# Replacements in an antibody Fv directed at a tail assembly chaperone

The target was a tail assembly chaperone, or a portion of one, with the sequence: MASFNVNAARAQRLEALGRGWSFELDGDTFELPTELSRTTAKALRRLDDDDVDGLLKLLLGAEQFARFEKHDVTMQDIGAILNAYGKETGLGLGEG

The starting Fv was: VH: QVQLVQSGAEVKKPGASVKVSCKASGYTSILYRINWVRQAPGQGLEWMGDIFFFVGITQYDKKFQGRVTMTRDTSISTAYMELSRLRSDDTAVYYCAREGFLLGLIDNILVWGQGTTVTVSS VL: DIQMTQSPSFLSASVGDRVTITCRASQGISKSLAWYQQKPEKAPKRLIYAASNLDSGVPSRFSGSGSGTEFTLTISSLQPEDFATYYCQQYGGFTWTFGQGTKLEIK

Backbone model:
Amino acid sequence: MASFNVNAARAQRLEALGRGWSFELDGDTFELPTELSRTTAKALRRLDDDDVDGLLKLLLGAEQFARFEKHDVTMQDIGAILNAYGKETGLGLGEG
Amino acid sequence: QVQLVQSGAEVKKPGASVKVSCKASGYTSILYRINWVRQAPGQGLEWMGDIFFFVGITQYDKKFQGRVTMTRDTSISTAYMELSRLRSDDTAVYYCAREGFLLGLIDNILVWGQGTTVTVSS
Amino acid sequence: DIQMTQSPSFLSASVGDRVTITCRASQGISKSLAWYQQKPEKAPKRLIYAASNLDSGVPSRFSGSGSGTEFTLTISSLQPEDFATYYCQQYGGFTWTFGQGTKLEIK
Repeated sequence: MASFNVNAARAQRLEALGRGWSFELDGDTFELPTELSRTTAKALRRLDDDDVDGLLKLLLGAEQFARFEKHDVTMQDIGAILNAYGKETGLGLGEG
Repeated sequence: QVQLVQSGAEVKKPGASVKVSCKASGYTSILYRINWVRQAPGQGLEWMGDIFFFVGITQYDKKFQGRVTMTRDTSISTAYMELSRLRSDDTAVYYCAREGFLLGLIDNILVWGQGTTVTVSS
Repeated sequence: DIQMTQSPSFLSASVGDRVTITCRASQGISKSLAWYQQKPEKAPKRLIYAASNLDSGVPSRFSGSGSGTEFTLTISSLQPEDFATYYCQQYGGFTWTFGQGTKLEIK
């Protein structure tokens, strides 16, 4: 009798959803996670309610966020990114 | 404590429009969606659409596309739903409902407004 | 579009009974399902989210189970205040979809 295999279940989930959710901005490509580590989930819960930059930094990671900040990005752009991300991934981030 | 307070009852004639407001209080975040749901007398719940309050991006159920407009005003924490070309079968109680952007991670609060009765009679 | 089908549409039961209401989704929604209670002339009240998590202040006699396409709401010992209409609701697609409702009458 086989035990439940976490790595096999993870592989099946990643095959169905992909490793990340990508967006393009000014010819640059960024990726947001389709699943969250426990550490990232804890950090998200500790953010101030309107800390959009903190949210993006946690989701993009430091390296991607530093690249992201070099672009001239509006709050409307950020909103469009977050809206699409929440609806398209089905991750518990955008479902109510 | 988070609350949603809706505008008062409306009586309209067929062909008119109605605009219902939904004011949020007790919030510190703008990262949430307002869903609009209606319920005709004796009927079930019918989702009409939502608005992402942060930037005003909307999604409408196809039954209402072309007749519904959802907007918001961040300065007074208020969302609006306008339904045009009203018919008698648009008579219903209209609810707004707030859901958090990051369910279960940052904010899992779901709050409903008290409802707004819209009566369309010839 | 994801359709939600509830069963039964109408249920009559006595105080103390165990009551089960089922909900079936037309396609998989993982655990993105909520259960609502609505009393006459009141807004719906969410009882359960994510298929099995009780909302704040909801009595423990309410429980939910299921994943994928088939979900169940159970009231373990029906009380007089449980007379209401119950709705399931999916939120795992891009939209919200409600079941048609189950009207629960107490004999």

In the starting model, VH F52, F54, V55 and I57 of CDR-H2 covered a target helix around G79 and N83. Farther along that helix, target K87 formed a salt bridge with VH D50 and contacted VL F94. CDR-H1 met an acidic loop at target D49, while CDR-H3 reached target L36, L82 and L93.

All structures and binding outcomes described here were predicted, not measured. Numbering is sequential along each chain, and binder residues are marked VH or VL. Each variant was made from the parent sequence, the best design at that point.

## Variant 1

VH S29G/VL G93R came out ahead in the prediction and became the parent sequence. VH S29 had hydrogen-bonded to the backbone of target D49, which glycine only grazed. VL position 93 had no persistent contact before or after, so the contacts did not explain the gain.

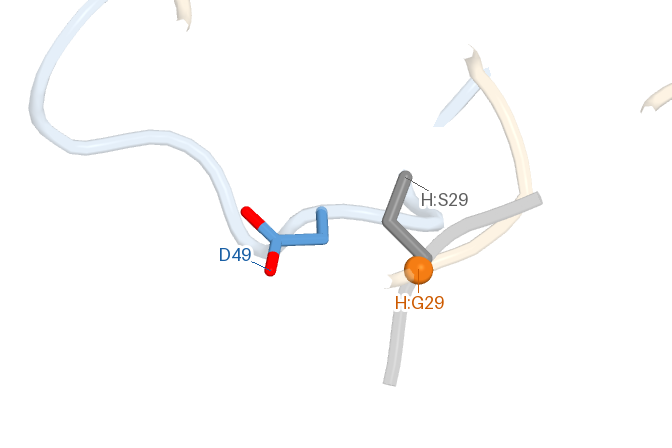
VH S29G beside target D49, with the old side chain in gray, the new in orange and target residues in blue. The close-ups each come from a single predicted structure, whose polar contacts are dashed; a bond that most other predictions lack is treated as absent in the text.

## Variant 2

VH G104P/I106L ranked worse and was discarded. Proline introduced a marginal contact with target G94, and leucine extended the packing from target L44 to A41 and R45. However, VH R33 lost its hydrogen bond to the backbone of target N83, and VH I57 left target A80. These losses along the helix may have outweighed the gains.

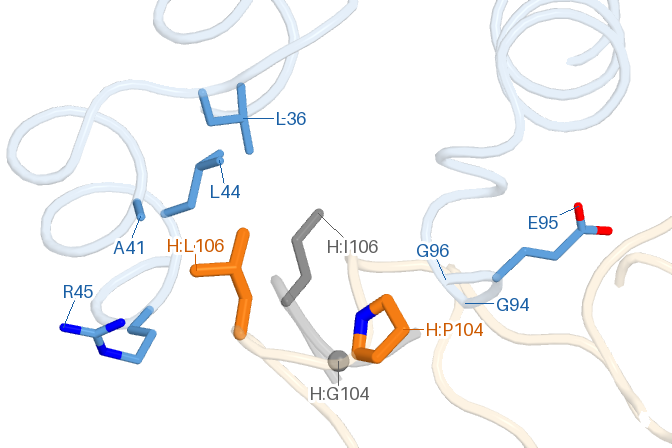
VH G104P/I106L near target A41, L44, R45 and G94.

## Variant 3

Computed binding fell sharply with VH V55K/VL A50I. The valine had rested against target G79 and the alanine had skimmed target L93, but the variant could not be placed reliably. Glycine leaves a shallow patch on a helix, which may accommodate a long, charged lysine poorly.

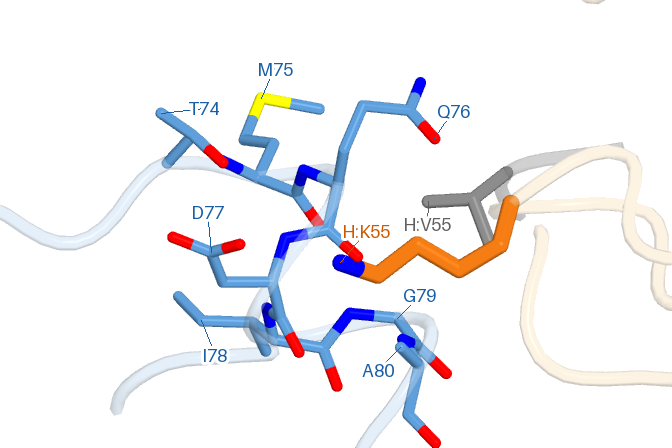
VH V55K, superimposed on the parent's pose, beside target T74 through A80.

## Variant 4

VH I30T/F52M was predicted to be strongly deleterious. In the parent sequence, VH I30 contacted target D50, and the VH F52 ring covered target G79, L82 and N83. No dependable complex emerged. Flexible methionine may have been a poor substitute for a flat ring, although its effect was not isolated.

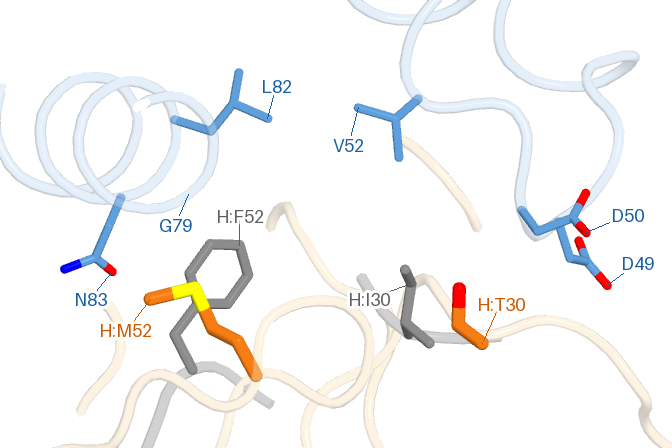
VH I30T/F52M with target D50, G79, L82 and N83.

## Variant 5

VH T28N/I57N came out far behind in the prediction. VH position 28 remained marginal to target D49, whereas asparagine at VH 57 gave up most of isoleucine's packing against target A80 and N83. VH F52 also lost target G79, suggesting that the polar replacement loosened the hydrophobic face of CDR-H2.

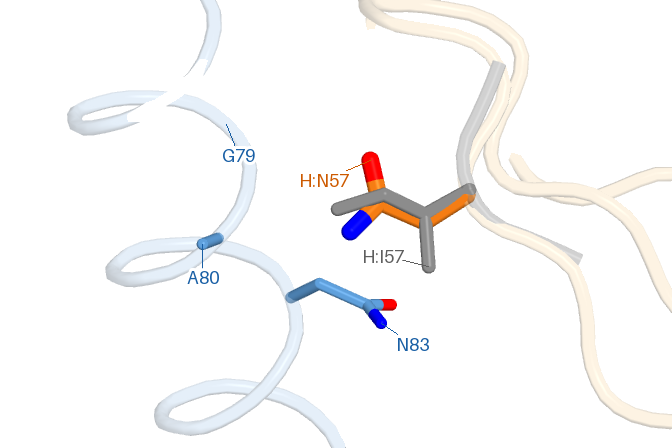
VH I57N beside target G79, A80 and N83.

## Variant 6

Predicted binding was essentially unchanged by VH L103F/VL F94L, and the parent sequence was retained. Either residue at VH 103 only brushed the target loop around G92. Leucine at VL 94 lost target E88 but preserved the packing and backbone hydrogen bond with target K87, so the ring appeared dispensable.

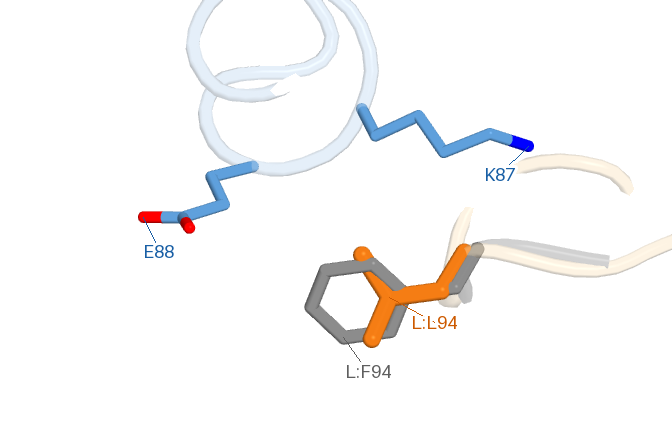
VL F94L beside target K87 and E88.

## Variant 7

VH I30Y/V55Q ranked far worse. The original side chains had lain against target D50 and G79, respectively, and the variant's placement was uncertain. Both replacements lengthened compact, branched residues, possibly crowding these sites.

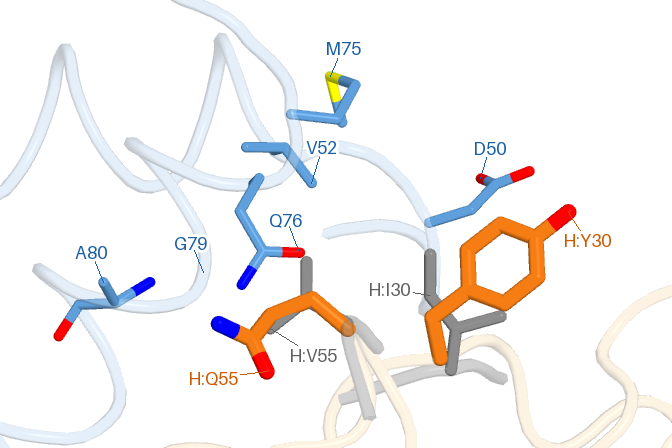
VH I30Y/V55Q near target D50, V52, Q76 and G79.

## Variant 8

VH G29S/F52M greatly reduced predicted binding. It restored the starting serine near target D49 and removed the ring over target G79, L82 and N83, leaving no trustworthy pose. A second large loss involving VH F52M implicated that replacement, though it was never tested alone.

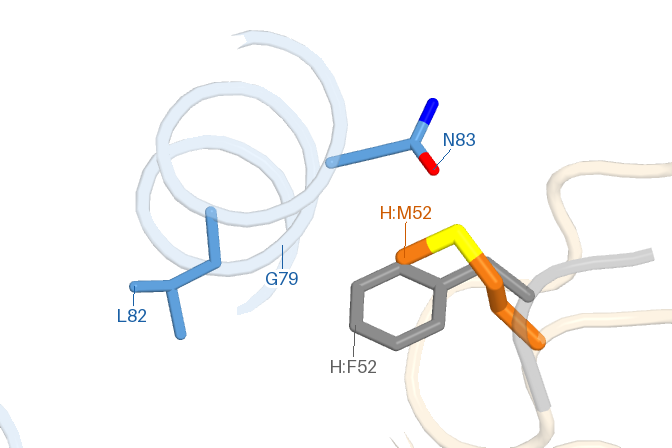
VH F52M with target G79, L82 and N83.

## Variant 9

With VH G29A/F101Y, computed binding went down steeply. The glycine had scarcely reached target D49, while the phenylalanine had nestled against target L55 and L82. The new contacts could not be assigned, but a tyrosine hydroxyl would plausibly lack a hydrogen-bond partner among leucines.

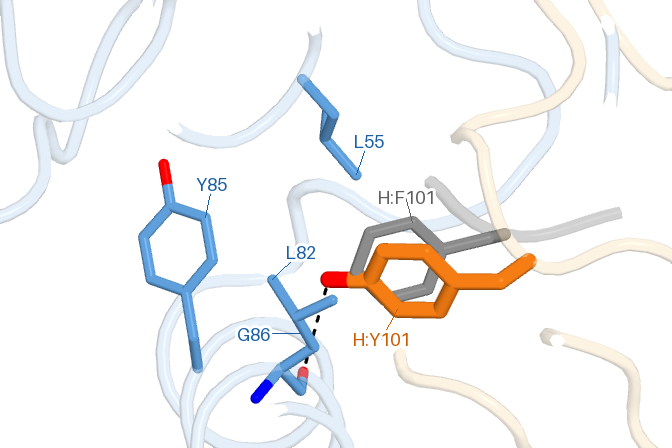
VH F101Y near target L55, L82 and Y85.

## Variant 10

VH R33Q/D50E fell far behind in the prediction. VH R33 had hydrogen-bonded to the side chain and backbone of target N83, and VH D50 had paired with target K87. No reliable pose remained. Polar contacts depend on reach as well as charge, and both replacements altered reach, which may explain the loss.

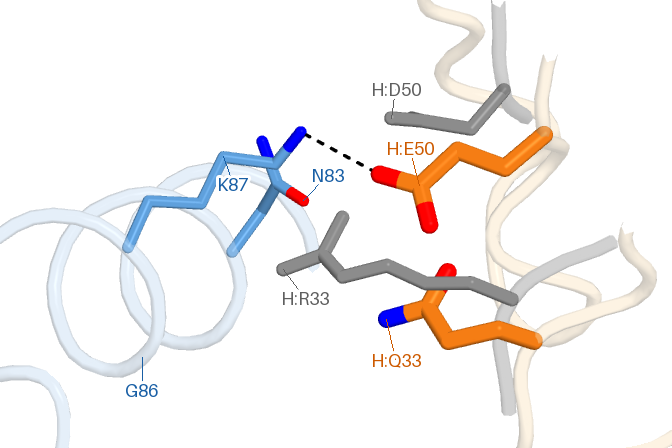
VH R33Q/D50E beside target N83, G86 and K87.

## Variant 11

VH Y27N/Q59E was predicted to be neutral and was not carried forward. Asparagine surrendered most of tyrosine's contact with target D49, while glutamate turned a glancing contact with target K87 into a salt bridge. The pose shifted, pairing VH R98 with target D49 but separating VL Y91 from target L93. Gains and losses apparently balanced.

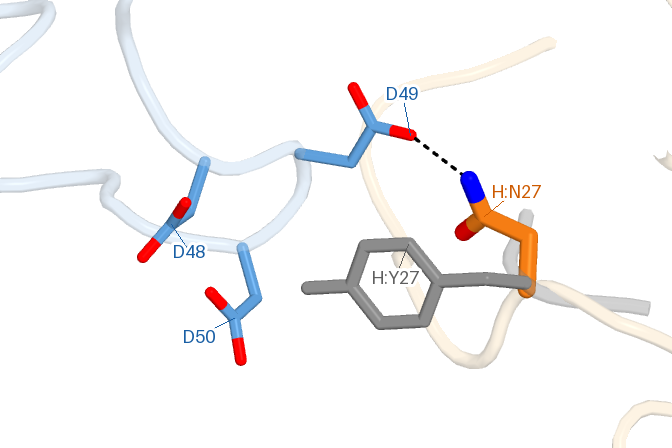
VH Y27N beside target D48, D49 and D50.

## Variant 12

Predicted binding was reduced by VH L31Y/G104H. Tyrosine exchanged leucine's contact with target V52 for target L55 and L82 and a hydrogen bond to the backbone of target D49. Histidine newly reached target L93 and G94. Meanwhile, VH I30 lost target D50 and VH F54 lost target M75, suggesting that the added bulk displaced useful packing.

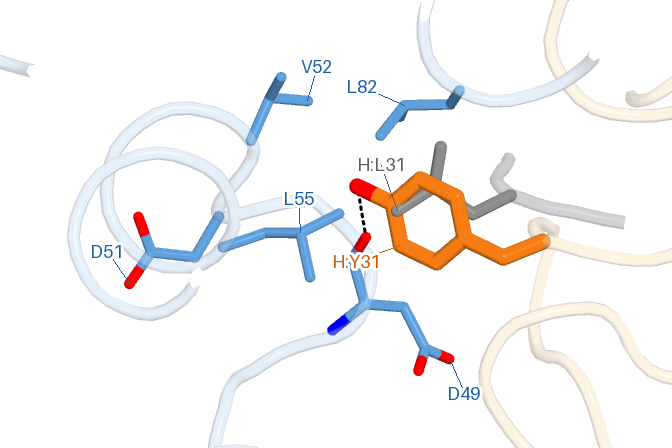
VH L31Y among target D49, V52, L55 and L82.

## Variant 13

VH Y27N/L31V ranked far below the parent sequence. It shortened residues that had contacted target D49 and V52, respectively, and yielded no credible complex. Because VH Y27N had been tolerated in variant 11, valine's shorter reach was the likelier cause, although VH Q59E could have masked a cost there.

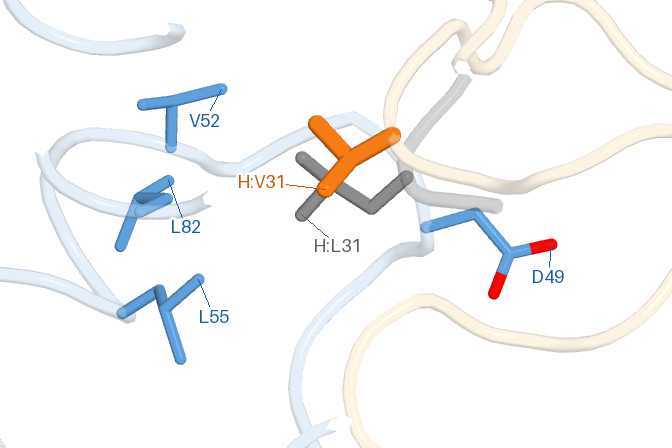
VH L31V with target D49, V52, L55 and L82.

## Variant 14

VH F54Y/I57P was strongly deleterious in the prediction. The phenylalanine had sat among target V52, M75, I78 and G79, and the isoleucine against target A80 and N83. The new pose was unresolved. Either a hydroxyl in that nonpolar patch or a proline constraining CDR-H2 could have been responsible.

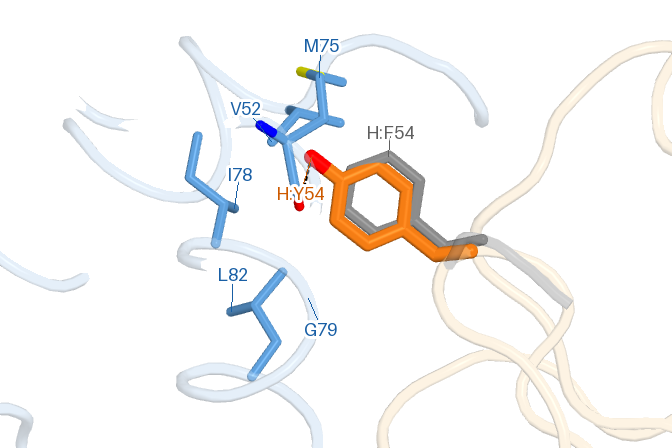
VH F54Y among target V52, M75, I78 and G79.

## Variant 15

With VH I30T/VL G92L, computed binding went up substantially, and this variant became the parent sequence. Where isoleucine had simply leaned on target D50, threonine hydrogen-bonded to it through both side chain and backbone. VH T28 and the VH L31 backbone gained hydrogen bonds to target D49 and D50, respectively, although VH R33 lost some helix contacts.

A small hydroxyl donor suits an acidic loop, and this result pointed further to VH F52M as the liability in variant 4. VL position 92 made no sustained contact before or after, but an indirect contribution remained possible, since nearby VL F94 gained target G86.

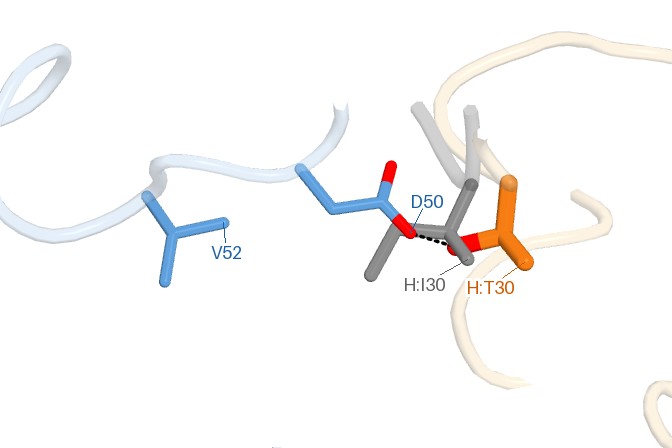
VH I30T beside target D50 and V52.

## Variant 16

VH V55Y/L103Y ranked far worse than the new parent sequence. Tyrosine at VH 55 kept target Q76 and G79 and added A80, while the previously free VH 103 skimmed target G92 and L93. However, VH T28 and T30 lost their hydrogen bonds to the acidic loop. Accommodating the larger rings may have pulled CDR-H1 out of position.

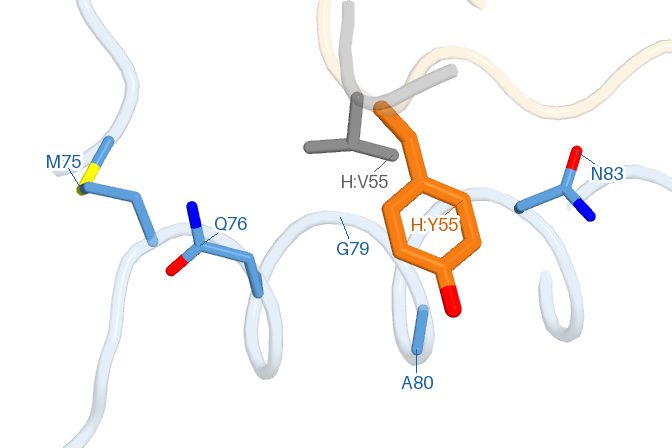
VH V55Y near target Q76, G79 and A80.

## Variant 17

VH I106V/VL R93W came out behind in the prediction. The shorter valine retained little of isoleucine's contact with target L44. Tryptophan lay along target E88, T89 and G90, whereas arginine had rested against target K87 despite their like charges. Any relief of repulsion was apparently too small to offset the altered packing.

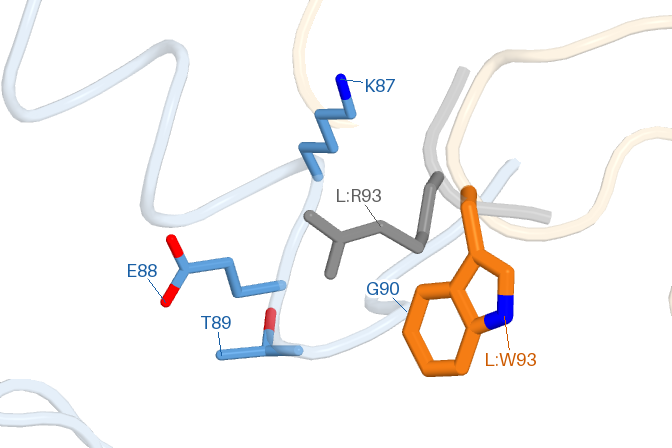
VL R93W beside target K87 through G90.

## The resulting design

Variant 15 was the best overall. It carried VH S29G/I30T and VL G92L/G93R, had a confidently modelled interface, and ranked far above the starting Fv in predicted binding.

Its sequence was: VH: QVQLVQSGAEVKKPGASVKVSCKASGYTGTLYRINWVRQAPGQGLEWMGDIFFFVGITQYDKKFQGRVTMTRDTSISTAYMELSRLRSDDTAVYYCAREGFLLGLIDNILVWGQGTTVTVSS VL: DIQMTQSPSFLSASVGDRVTITCRASQGISKSLAWYQQKPEKAPKRLIYAASNLDSGVPSRFSGSGSGTEFTLTISSLQPEDFATYYCQQYLRFTWTFGQGTKLEIK

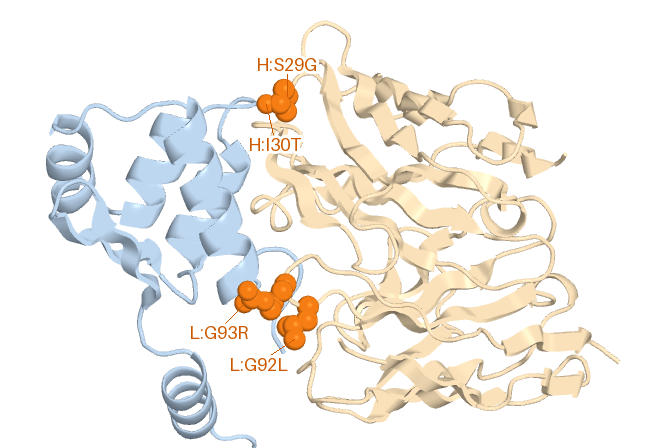
The final complex, with the target in pale blue, the Fv in pale orange and side chains differing from the start as orange spheres.

## What the predictions favored

The predictions favored a nonpolar face against the target helix around G79, with phenylalanine at VH 52, 54 and 101 and compact, branched residues at VH 55 and 57. VH L31 and I106 extended this packing to target V52 and L44. At the acidic loop, the favored design offered small hydrogen-bond donors, VH T28 and T30, to target D49 and D50. VH R33 and Q59 supplied polar partners for target N83 and K87, VL Y91 engaged target L93, and VL 94 accepted either phenylalanine or leucine beside target K87.

The predictions disfavored longer or more polar side chains on the CDR-H2 face, loss of the VH F52 ring, hydroxyls added to the VH 54 and 101 rings, and resizing of VH L31. Because replacements came in pairs, these assignments remained inferences. Added contacts generally brought no predicted benefit when they came at the expense of helix packing or hydrogen bonds to the acidic loop.